# Nanobody substitutions against a DUF2442 domain-containing protein

The target was a DUF2442 domain-containing protein from the PVC group.

Target sequence: MDKLHDIEAVSFEGDCMRLVVDGTEHVFALQGISIRLLHASPEQRTNYEVSPSGYGIHWPAIDEDLSIDALLGVHHDLPRRASRATDPAR

Starting nanobody, numbered sequentially: EVQLVESGGGLVQAGESLRLSCAASGSTSDIYFMGWYRQPPGKQREGVAAIVNGDREIYAESVKGRFAISKANAKNTVYLQMNSLRPEDTAVYYCKVYVGIHAYWGQGTQVTVSS

Here is the predicted structure of the unmutated complex.
Amino acid sequence: MDKLHDIEAVSFEGDCMRLVVDGTEHVFALQGISIRLLHASPEQRTNYEVSPSGYGIHWPAIDEDLSIDALLGVHHDLPRRASRATDPAR
Amino acid sequence: EVQLVESGGGLVQAGESLRLSCAASGSTSDIYFMGWYRQPPGKQREGVAAIVNGDREIYAESVKGRFAISKANAKNTVYLQMNSLRPEDTAVYYCKVYVGIHAYWGQGTQVTVSS
Repeated sequence: MDKLHDIEAVSFEGDCMRLVVDGTEHVFALQGISIRLLHASPEQRTNYEVSPSGYGIHWPAIDEDLSIDALLGVHHDLPRRASRATDPAR
Repeated sequence: EVQLVESGGGLVQAGESLRLSCAASGSTSDIYFMGWYRQPPGKQREGVAAIVNGDREIYAESVKGRFAISKANAKNTVYLQMNSLRPEDTAVYYCKVYVGIHAYWGQGTQVTVSS
């Protein structure tokens, strides 16, 4: 599969997710991104699969799938700041 | 909410062609990824092709030169043209879209390629 992103790290501290994407660190508050990840156990949070292209991350145990481009705000319609929540996911 | 309508699957002979389509409807203002995945019998689901950010096409190595992804005028419909089909292309094909941050899946359409 053609490559879009290199996902170098995925980790969690409290209610925040830390990603290292293409050499750059990003921290996101889960409250505005994924209620499923917010309430997930540590085991569920670490059970993830990065898509072959690096476009998304899937957590099969909680059926969550998040777009890297949307999290980073690289699309026209998403703000990009040292990002927290981009949309209330309920 | 997003609804995906898939069509175009079926039974064909090796060497023939099929065209799959997937139309997204509902709250679709922020579709930045439209693509196809497949799950062969007894195997894990794998990526096939996608259009990213509305213009960049990506392909699995196994389908390059045989499959072509494209989108309709309204950007809410994606097509997969599958040429020179082989028995190993037999799978359930799934449409996947990202609307903003979250992904949505179609229910899948069966493609069966007999020799």

Nothing was measured in a laboratory: every structure and outcome here was a computer prediction.

## F to Y at position 33 and H to D at position 102

Predicted affinity fell sharply relative to the starting binder, the first template. The binder's F33 had packed against target Y55, while its H102 grazed target I33, E64 and D65. The mutant could not be placed reliably. An aspartate beside two acidic residues may have been repelled, but neither substitution was tested alone.

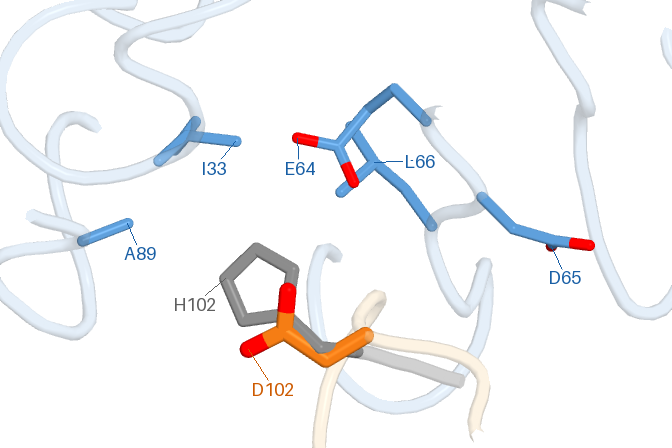
H to D at position 102, overlaid on the template's pose, with the old side chain gray, the new one orange and target residues, including E64 and D65, blue. Dashes in these pictures mark polar contacts in a single prediction; only those that persist from model to model count as bonds in the text.

## Y to N at position 98

This mutant was predicted to bind far less tightly than the template. In CDR3, Y98 had lain against target Y55, D65, L66 and S67 and hydrogen-bonded to D65. No dependable pose emerged with asparagine, which probably lacked the ring's reach and surface.

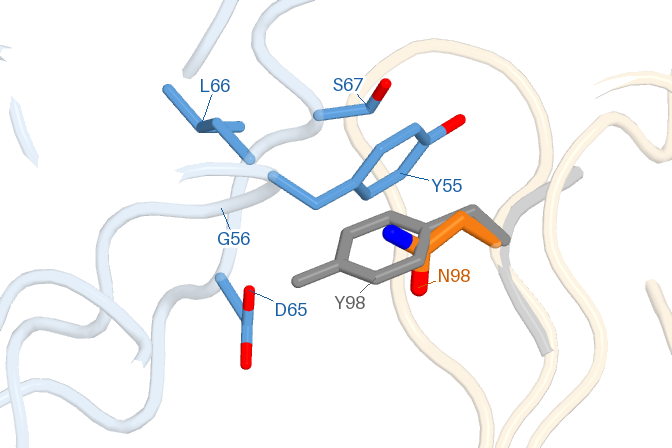
Y to N at position 98, overlaid on the template's pose near target Y55 and D65.

## I to L at position 101

With leucine, the binder appeared in the model to bind more tightly, and this mutant became the template. The residue kept its contacts with target I33 and L71 and its backbone hydrogen bond with S67, but exchanged L66 for A70. The pose shifted, and binder H102 gained a hydrogen bond to target E64. Leucine's different branching may have suited this hydrophobic patch better.

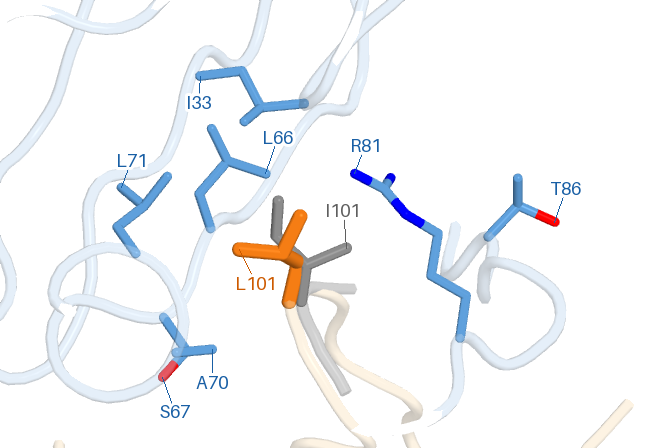
I to L at position 101, with target I33, A70 and L71.

## Y to W at position 32

Predicted binding trailed far behind the template's. Y32, in CDR1, had rested on target H75, and the tryptophan mutant had no trustworthy pose. The larger ring may have fitted poorly in this template, though the contacts did not show why.

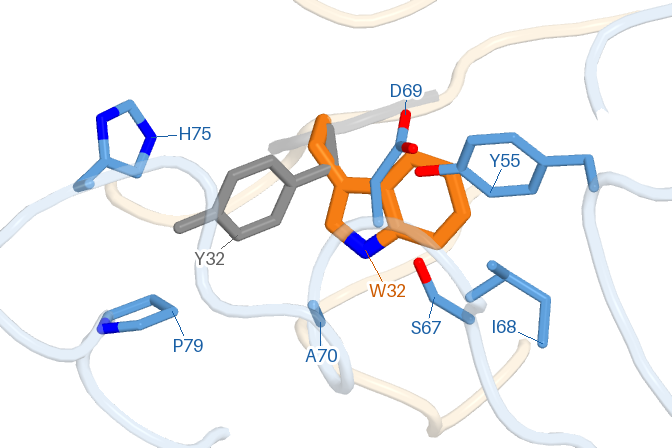
Y to W at position 32, overlaid on the template's pose near target H75.

## S to F at position 29 and F to E at position 33

The modelled interface was much worse than the template's, with no settled pose. Binder S29 had made no lasting contact, whereas F33 had packed on target Y55. Replacing that ring with a charge was the likelier cause, although the pairing left this unproven.

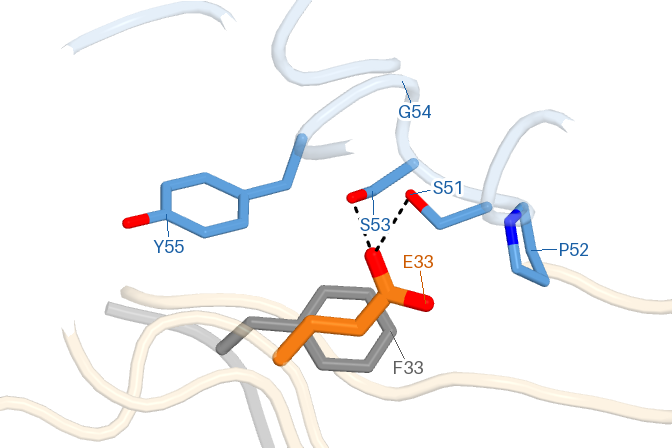
F to E at position 33, near target S53 and Y55.

## S to A at position 27 and K to M at position 96

Predicted affinity decreased steeply, and the binder's placement became uncertain. Its S27 had no stable partner, but K96 had formed a salt bridge with target D65. Methionine has similar length without the charge, so losing that bridge plausibly contributed.

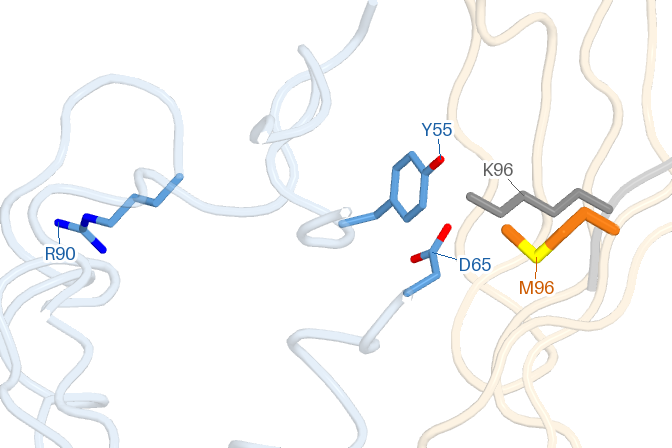
K to M at position 96, near target D65.

## E to P at position 57 and Y to F at position 98

This mutant was expected to bind much more weakly, and it lacked a reliable pose. Phenylalanine removed the hydroxyl available for bonding to target D65. Binder E57 had only brushed target D2, but proline could have distorted the CDR2 backbone. Either substitution might have been responsible.

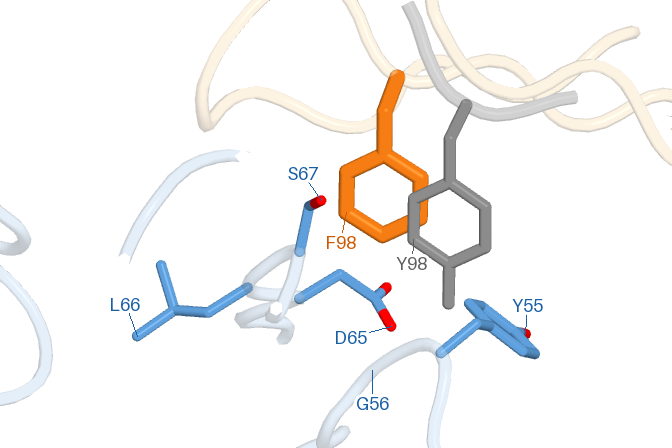
Y to F at position 98, near target Y55 and D65.

## D to V at position 30 and Y to F at position 104

The binder appeared in the model to bind about as tightly, and the template was retained. Although the pose shifted, neither position touched the target consistently before or after, which probably explained the tolerance.

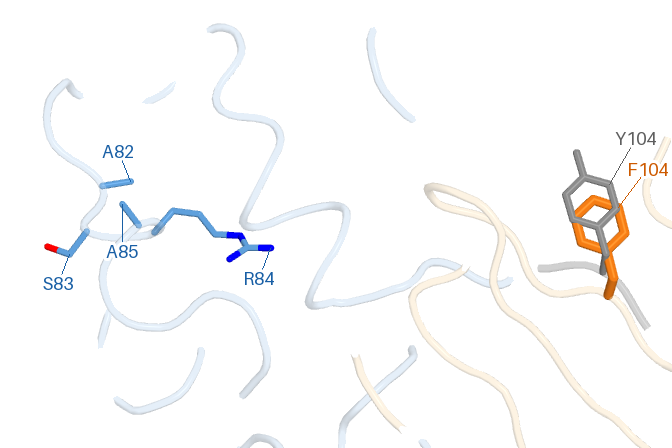
Y to F at position 104, with target A82 through A85.

## E to L at position 57

Predicted binding fell short of the template's. Glutamate and leucine alike made only glancing contact with target D2, so the contacts did not explain the loss.

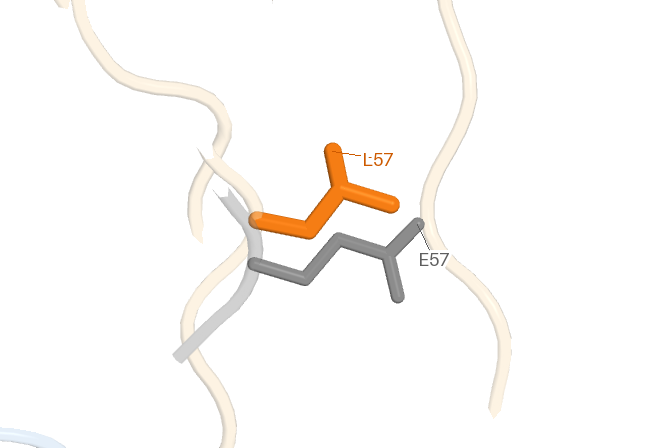
E to L at position 57, with no target residue close enough to draw.

## L to R at position 101

The computed interface was far poorer than the template's. Arginine still touched target I33 and A70 and picked up L66, but lost L71 and the backbone hydrogen bond with S67. Binder Y98 also lost contact with target L66. A long, charged side chain probably sat badly among these nonpolar residues.

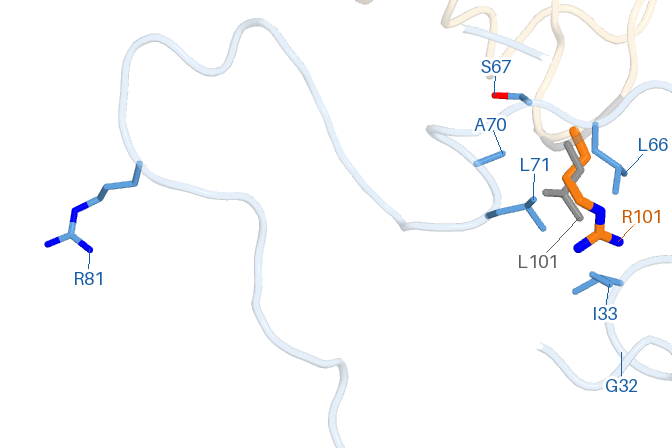
L to R at position 101, with target I33, L66, S67, A70 and L71.

## Y to A at position 32 and V to I at position 99

Predicted affinity was roughly maintained, and the template stayed. Alanine gave up the packing on target H75 and only skimmed Y55, while position 99 remained without a steady partner. Binder Y98 again lost target L66. Apparently neither that contact nor the ring at position 32 was essential here.

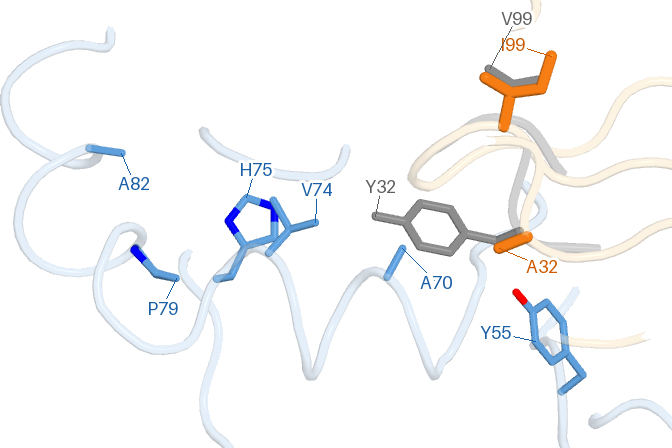
Y to A at position 32 and V to I at position 99, with target Y55 and H75.

## R to L at position 56 and Y to V at position 59

This mutant was predicted to bind far less tightly and could not be positioned with confidence. Binder R56 had packed on target L4, and Y59 had hydrogen-bonded with D2 through backbone atoms. Valine could in principle keep such bonds, so the contacts did not single out a cause.

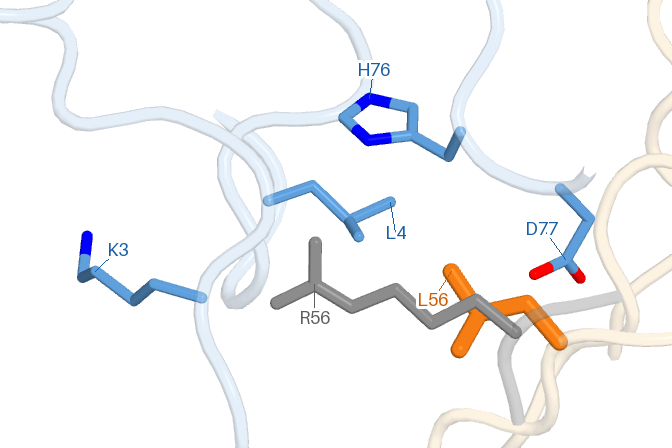
R to L at position 56, near target L4 and H76.

## F to Y at position 33 and N to S at position 53

With this pair, the binder appeared in the model to bind more tightly, giving a new template. Y33 packed on target Y55 as phenylalanine had. Binder N53 had only grazed target D69, whereas serine packed against H75, hydrogen-bonded to it and made a backbone hydrogen bond with H76.

The smaller residue may have let CDR2 settle closer, though its effect was not isolated. The tolerance of Y33 here also cast suspicion on the aspartate at position 102 in the first mutant.

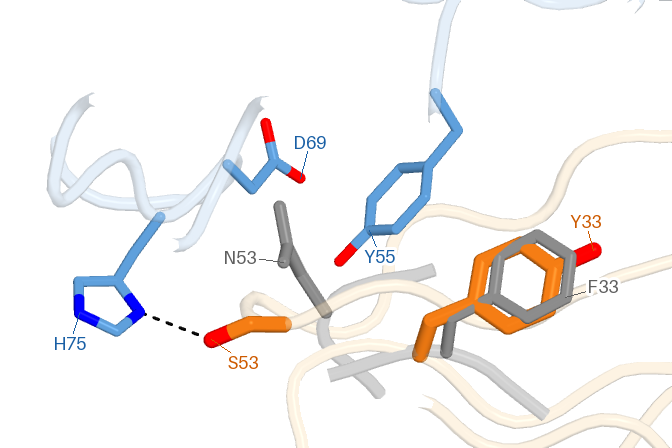
F to Y at position 33 and N to S at position 53, with target Y55, D69 and H75.

## Y to S at position 98

Predicted binding lagged far behind the template's, with no credible pose. Serine kept a hydroxyl but was probably too short to replace tyrosine's hydrogen bond to target D65 or its packing on Y55, D65 and S67.

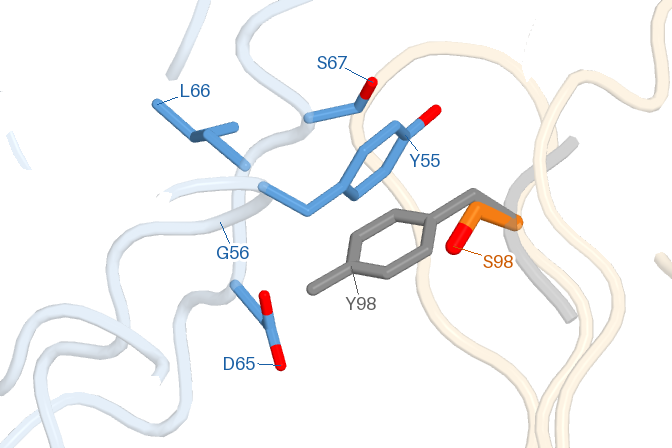
Y to S at position 98, overlaid on the template's pose near target Y55, D65 and S67.

## R to E at position 56

The modelled interface was likely on a par with the template's, and the substitution was not kept. Arginine had hydrogen-bonded to the backbone of target K3 and packed on L4 and H76. Glutamate contacted only H76 but added a hydrogen bond to it, perhaps offsetting the losses.

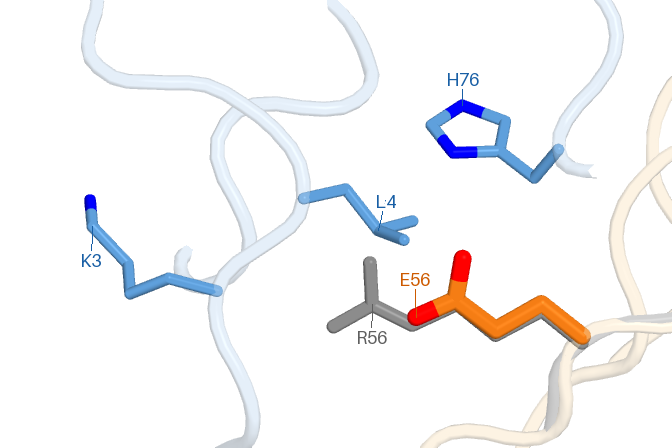
R to E at position 56, with target K3, L4 and H76.

## Y to W at position 32, with Y33 and S53 present

Predicted affinity increased, and the substitution was kept. In this template, Y32 already made a backbone hydrogen bond to target Y55 and packed on D69, A70 and H75. Tryptophan preserved these and also reached G73. Binder G54 gained a backbone hydrogen bond with target L78, and binder D55 packed against that leucine.

The same substitution had fared very badly before positions 33 and 53 changed. That pair probably seated the loops so that the larger ring could fit.

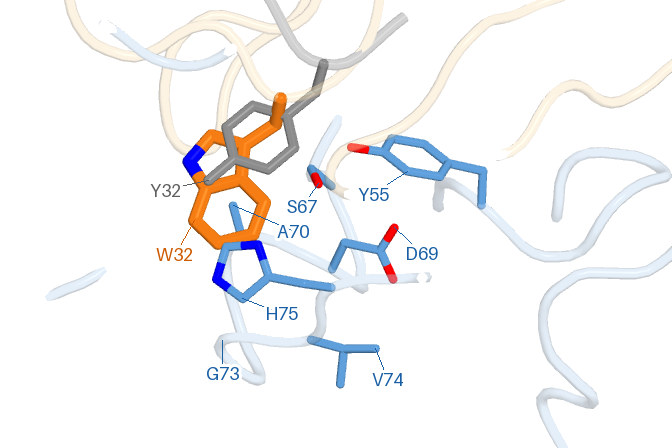
Y to W at position 32, with target Y55, D69, A70, G73 and H75.

## The resulting design and the target's preferences

The best design carried W32, Y33, S53 and L101. Its interface was confidently modelled, and its predicted binding far surpassed that of the starting nanobody.

Final sequence: EVQLVESGGGLVQAGESLRLSCAASGSTSDIWYMGWYRQPPGKQREGVAAIVSGDREIYAESVKGRFAISKANAKNTVYLQMNSLRPEDTAVYYCKVYVGLHAYWGQGTQVTVSS

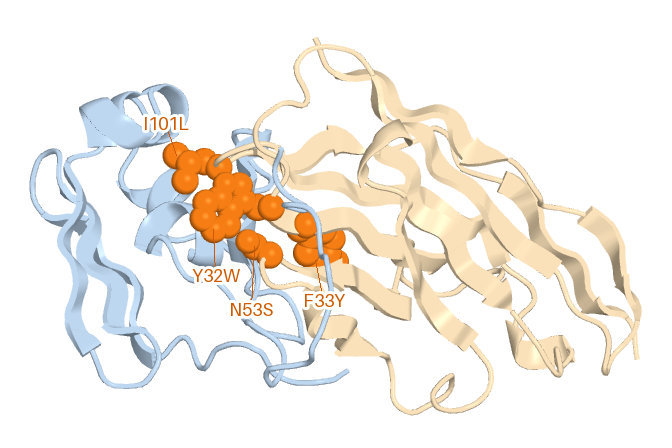
The final complex, with the target pale blue, the binder pale orange and side chains differing from the start as orange spheres.

In CDR3, the predictions favored tyrosine at binder position 98, spanning target Y55 and D65 through S67, and leucine at 101, against target I33, A70 and L71. They also supported keeping K96 and H102 opposite the target's acidic D65 and E64, although both were changed only in double mutants.

Elsewhere, they favored an aromatic ring at position 33 against target Y55, a small serine at 53 beside target H75 and H76, and tryptophan at 32 once Y33 and S53 were in place. Binder I58, Y59 and K64 held the target's N-terminal residues in both the starting and final models, while position 56 accepted either charge.

The predictions argued against small polar residues at 98, arginine at 101 and leucine at 57. More tentatively, they disfavored acids at 33 or 102 and removal of the charge at 96.